Tuning a minibinder against a putative HTH-type transcriptional regulator from Maritalea

The starting design is a 63-residue minibinder that lays its first helix against a helix of the target, a putative HTH-type transcriptional regulator from Maritalea, and pairs its second strand with a target strand. All structures and binding effects here are computed, not measured.

Target sequence: MNNSLKIDQIDGKILELLQKNSRISNQEIANQVGSSVSSVWRRINALEEAGVIQGYGLTVSPEKMGYQETILLQVSLQRHSDDYIEQFIHLVESIPEILECYATTGEYDYVLKVLATDMRAFHRFVRNSLMRQPFISKTYSQVVMEKIKFQKAVPAIVNKG

Starting binder: MIEIDGFNEAALDLLSRLFDENDGQVEYLIIDHQPPDGRPYFEMRLKDGSAVRFYYNPEDDDE

Structure prediction before any mutation:
């Protein structure tokens, strides 16, 4: 928590470069930010230790992997008992096509982001995985028609320190 | 409103065709797991207010 308050302008630029290309070398980062390689190394290590950098990975196109549909699914539980909440979380964790799940304010209890190869697969998922669940009361789904913006990078909030 | 009794593989085929034919006109997909009359259903609602509803039967799970 408090570690986000210690990101200076150089840290911000390092994070921007790494989020754009995680294969970038420390030497190239140093060249671009005007710092030494050893300084870059220490800053990256500190960001990792603080949990600002949570890991390194790659992004892939869901569409080119065969997932032609993205569905935003709002779910209300039958009631907010610990048992029903636990069953819902277990269901969500068991399904790799559910990419994101958020507990939210408002009329519904959760919002899910679900991938499907096509709408038939999504409808089968609904029948087989959702309709049978006694802990779910109602769902409300919106099919994504177009991804207007899809940004993975987190912009830096830079302290003047 | 069009009501269909069952959500089996044939119903999935029909729903998929209807969704494709109405692409851009689908407003919401709704699941009511415990409606007042007790029959769970899946509903595709269009922007013009029309809807197609599929009632779930437990035997549909294996089809």
């Amino acid at each position: 928590m408090n570690n986000s308050l210690k990101i200076d302008q150089i840290d911000g630029k390092i994070l921007e470069l790494l989020q754009k290309n995680s294969r970038i070398s420390n030497q190239e980062i140093a060249n671009q930010v005007g710092s030494s390689v050893s300084s870059v190394w220490r800053r990256i290590n500190a960001l990792e230790e603080a949990g600002v950098i949570q890991g390194y990975g790659l992004t892939v196109s869901p569409e080119k992997m065969g997932y032609q549909e993205t569905i935003l699914l709002q779910v209300s539980l039958q009631r907010h008992s610990d048992d029903y909440i636990e069953q819902f979380i277990h269901l969500v964790e068991s399904i790799p096509e559910i990419l994101e799940c958020y507990a939210t304010t408002g009329e519904y209890d959760y919002v899910l982001k679900v991938l499907a190869t096509d709408m038939r697969a999504f409808h089968r998922f609904v029948r087989n995985s959702l309709m049978r669940q006694p802990f779910i009361s109602k769902t409300y789904s919106q099919v994504v028609m177009e991804k207007i913006k899809f940004q993975k990078a987190v912009p830096a909030i830079v302290n003047k320190g | 409103m069009i009501e269909i009794d069952g959500f089996n593989e044939a119903a999935l085929d029909l729903l998929s065709r209807l969704f494709d034919e109405n692409d851009g006109q689908v407003e919401y997909l709704i699941i009511d797991h415990q409606p007042p009359d007790g029959r769970p259903y899946f509903e595709m609602r269009l922007k013009d207010g029309s809807a197609v509803r599929f009632y779930y039967n437990p035997e549909d799970d294996d089809e």

On the binder helix, Glu9 and Asp13 form salt bridges with target arginines, while Leu12, Leu15 and Phe19 supply nonpolar contacts. Binder Leu29, Ile31 and His33 make backbone hydrogen bonds to target Ser141, Thr139 and Ser137, respectively. Each variant places substitutions in the template, the best binder so far.

What happens with E9D in the first helix and Y41F in the third strand?

Result: Predicted affinity is about the same, and the template stays. The shorter Asp9 keeps salt bridges to target Arg124 and Arg127 but lets go of Arg120, suggesting that this link is dispensable. Either ring at binder position 41 only grazes target Met131.

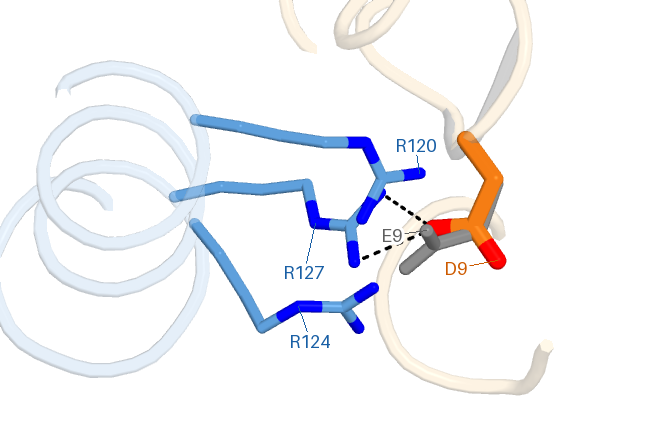
E9D beside target Arg120, Arg124 and Arg127, with the old side chain gray, the new one orange and target residues blue. Each close-up shows one of several predicted models, with close polar atoms joined by dashes; the discussion ignores those that don't recur across predictions.

How does the binder fare with L12I in that helix and H33L in the loop after the pairing strand?

Result: The modelled interaction gets stronger, and this variant becomes the template. Ile12 keeps leucine's contacts and adds target Arg127. Leu33 gives up a hydrogen bond to the backbone of target Leu130 but stays against Met131 and Ile136, nonpolar neighbors that plausibly suit it. Either substitution could be responsible.

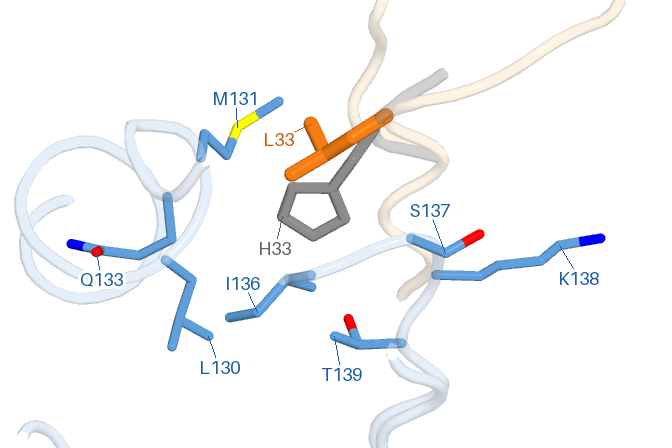
H33L among target Leu130, Met131, Ile136 and Ser137.

What about two loop substitutions, N8E and L33F?

Result: Predicted affinity is much lower. Binder position 8 still only brushes target Arg127. Phe33 touches more of the target, including Leu130 and Thr139, but binder Leu29 loses target Phe122. The ring may disturb the neighboring strand's fit, though its effect is not isolated.

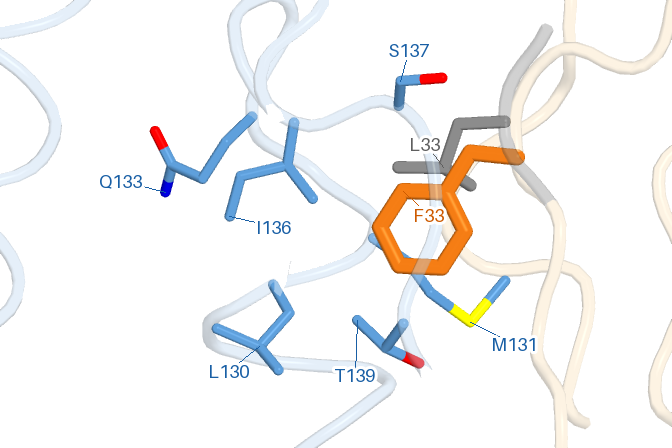
L33F among target Leu130, Met131, Ile136 and Thr139.

What does L15F do in the first helix?

Result: It is predicted to weaken binding. Phe15 adds target Met119 to leucine's contact with His123, but binder Ser16 loses its hydrogen bond to His123 and binder Ile12 leaves target Arg127. The extra bulk may shift the helix.

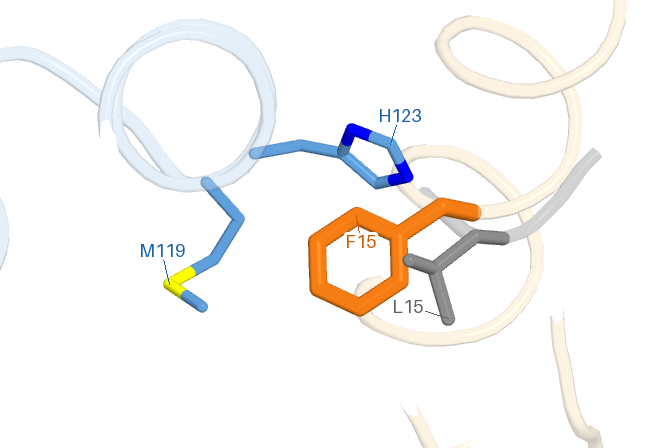
L15F beside target Met119 and His123.

And I12Y, a turn earlier?

Result: The substitution is predicted to be very harmful. Ile12 nestles among target Arg120, His123, Arg124 and Arg127, whereas the tyrosine variant cannot be placed reliably. A ring may be too large here, but there are no dependable contacts to confirm it.

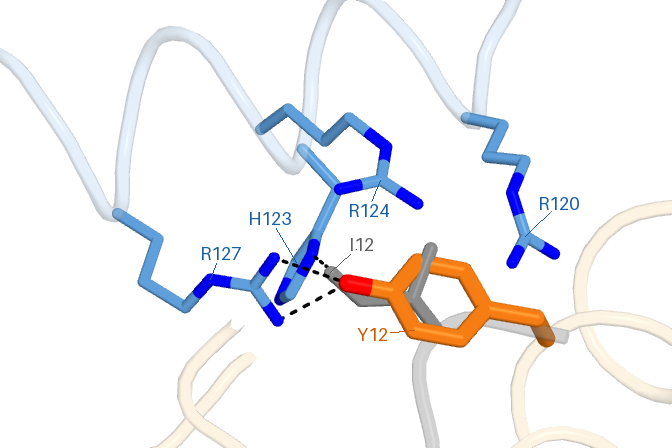
I12Y with target Arg120, His123, Arg124 and Arg127.

What follows from D23R, a charge reversal farther along the helix?

Result: Predicted affinity is higher, and Arg23 joins the template. Aspartate has no lasting partner on the target, while the longer, positive arginine forms a salt bridge with target Glu69, the likely source of the gain.

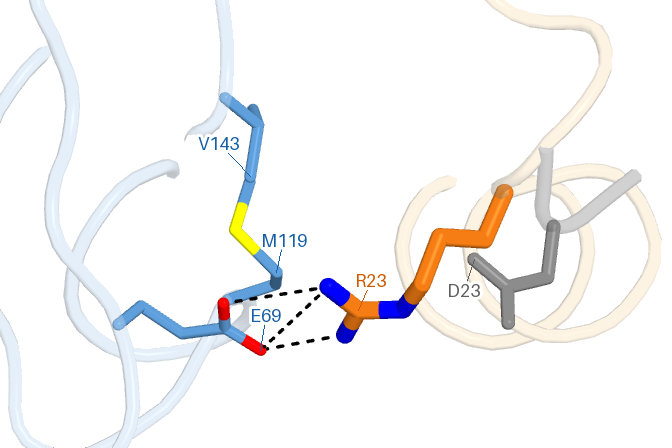
D23R near target Glu69, Met119 and Val143.

How does N8W play out in the loop before the helix?

Result: The modelled interaction gets much weaker. Where asparagine hardly meets the target, Trp8 rests on its Arg127 and Met131. However, binder Ile12 loses target Arg127 and binder Leu29 loses target Phe122, so the ring's contacts may come at the expense of better ones.

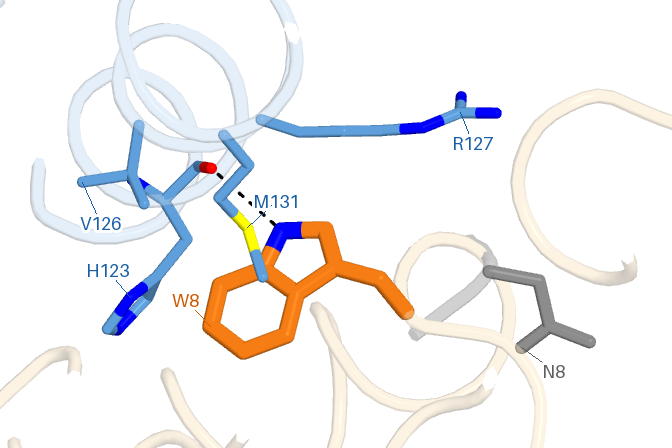
N8W near target Arg127 and Met131.

What if the pairing strand carries L29I and I31V?

Result: Together they are predicted to weaken binding greatly. Both keep their backbone hydrogen bonds, and Ile29 adds target Met119, but Val31 loses packing against target Leu130, Met131 and Thr139. Binder Glu9 also loses its salt bridge to target Arg127. The cost cannot be assigned to either substitution alone.

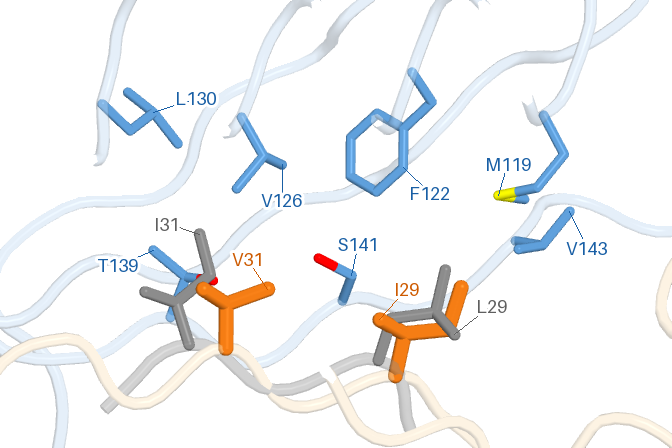
L29I and I31V with target Met119, Phe122, Val126 and Thr139.

What is the effect of Y28S on the same strand?

Result: It is predicted to be harmless, with no gain to carry forward. Serine still touches target Tyr140 while giving up Gln142, so the binder's aromatic ring appears unnecessary.

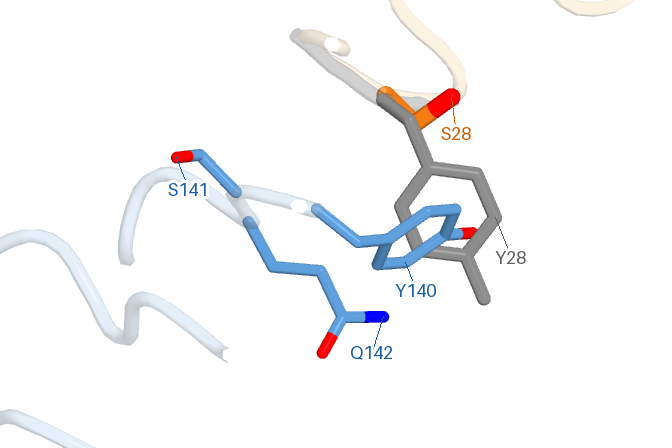
Y28S beside target Tyr140, Ser141 and Gln142.

How do I12Q in the helix and Y28V in the strand combine?

Result: Predicted affinity is far lower. Gln12 retains target His123 but loses Arg124 and Arg127, while Val28 keeps only target Tyr140. Since serine is tolerated at 28 with that same contact, suspicion falls on polar glutamine replacing isoleucine's compact hydrocarbon.

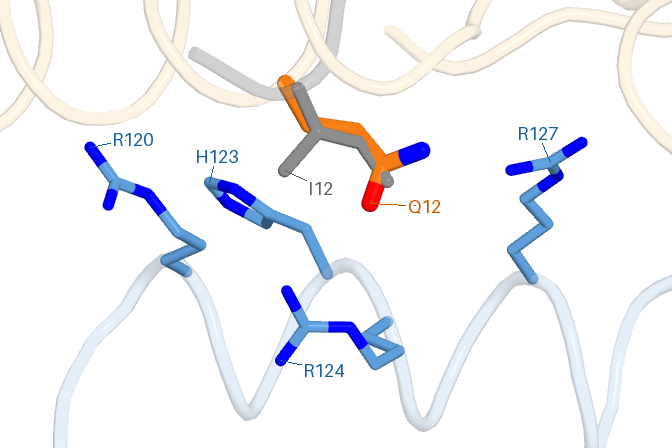
I12Q among target Arg120, His123, Arg124 and Arg127.

What comes of R23E in the helix with L29F in the strand?

Result: The modelled interaction is essentially unchanged, and the template stays. Glu23 forfeits the salt bridge to target Glu69, while Phe29 trades target Phe122 for Met119, His123 and Val143. Broader packing may offset the lost charge pair.

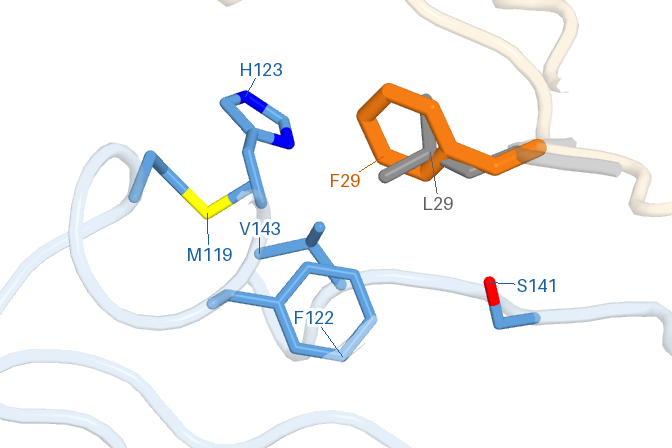
L29F among target Met119, Phe122, His123 and Val143.

What do two methionines bring, F19M in the helix and Y28M in the strand?

Result: The pair is predicted to be very harmful. Met19 touches target Met119 and Val143 just as phenylalanine does, and Met28 keeps target Tyr140 but drops Gln142. These local contacts explain little, although farther away binder Phe7 loses its hold on target Arg127 and Met131.

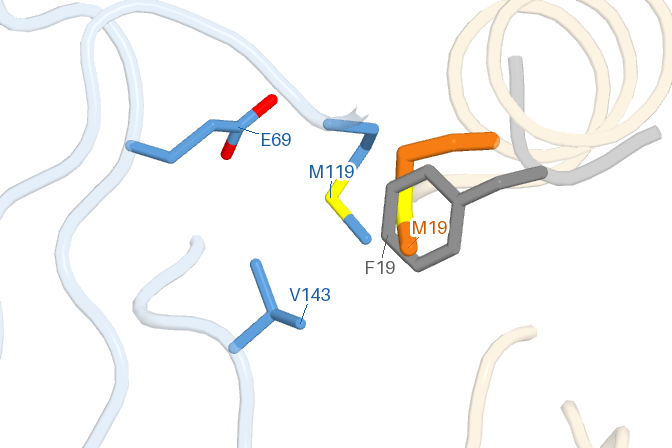
F19M near target Glu69, Met119 and Val143.

How does L33F fare alongside Y56N, in another loop?

Result: The modelled interaction gets far weaker. Phe33 gains target Leu130 as binder Ile31 loses it, and the smaller Asn56 keeps target Met131 but not Arg127. Both variants containing Phe33 do poorly, which hints at crowding without proving it.

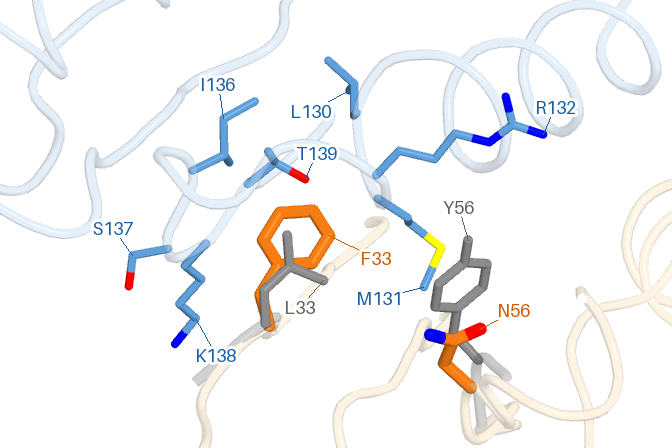
L33F and Y56N with target Leu130, Met131, Ile136 and Ser137.

What about L15Y in the helix with Y41W in the third strand?

Result: Predicted affinity is lower. Tyr15 meets target His123 as leucine does, and Trp41 remains at the fringe of target Met131, so the contacts offer no clear cause. The earlier L15F outcome suggests that a ring fits poorly at 15.

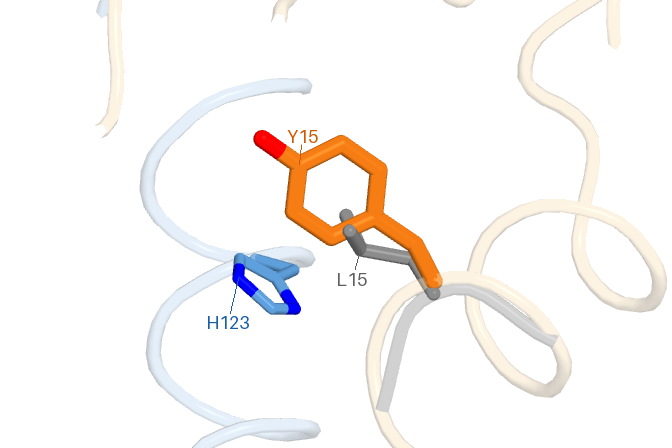
L15Y beside target His123.

What happens when F19M is paired with the loop substitution Y56F?

Result: This variant is predicted to weaken binding sharply. Met19 keeps target Met119 but loses Val143, and Phe56, lacking the hydroxyl, loses target Arg127. Flexible methionine may be a poor stand-in for a flat ring, but either substitution could carry the cost.

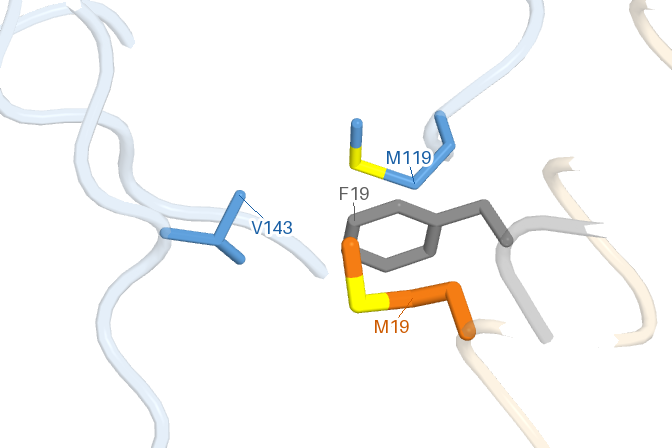
F19M beside target Met119 and Val143.

What do Y28A and I31A do to the pairing strand?

Result: Predicted affinity is much higher, and this variant becomes the template. Ala28 keeps target Tyr140. Ala31 gives up target Val126 and Leu130 but retains Met131 and adds a hydrogen bond to Thr139, while binder Leu29 gains target His123. Small side chains may let the strand settle more snugly. Yet valine at 31 fares badly alongside L29I, so size alone is no rule, and neither alanine is tested separately.

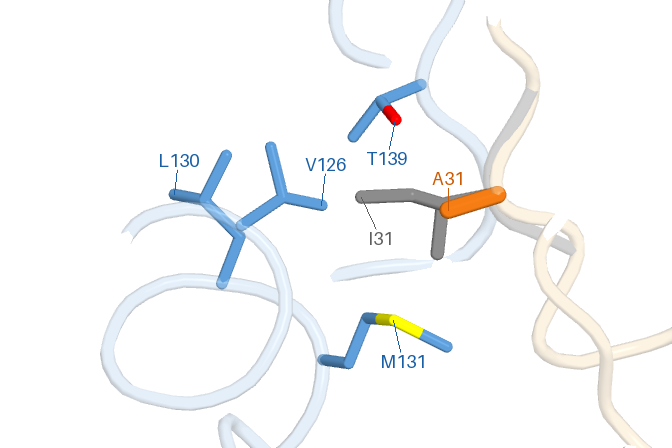
I31A among target Val126, Leu130, Met131 and Thr139.

This variant is the best overall, carrying L12I, D23R, Y28A, I31A and H33L. Its interface is modelled with confidence, and its predicted affinity is far higher than the starting design's.

Final binder: MIEIDGFNEAAIDLLSRLFDENRGQVEALIADLQPPDGRPYFEMRLKDGSAVRFYYNPEDDDE

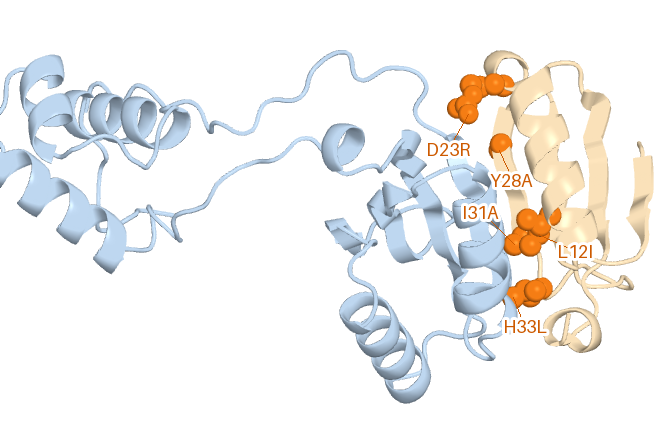
The final complex, with the target pale blue, the binder pale orange and side chains that differ from the start as orange spheres.

Along the binder helix, the predictions favor acidic residues at 9 and 13 facing the target's arginines, isoleucine at 12, leucine at 15, phenylalanine at 19 against target Met119 and Val143, and arginine at 23 opposite target Glu69. Along the strand and its following loop, they favor backbone pairing with target Ser137, Thr139 and Ser141, alanines together at 28 and 31, and leucines at 29 and 33. Binder Tyr56 is best left against target Arg127 and Met131.

The predictions disfavor tryptophan at binder position 8 and aromatic rings at 12 and 15. On the evidence of paired substitutions only, they also disfavor glutamine at 12, methionine at 19, phenylalanine at 33, and Ile29 with Val31. Against this target, a side chain that touches more can still lower predicted affinity, apparently by unsettling contacts elsewhere.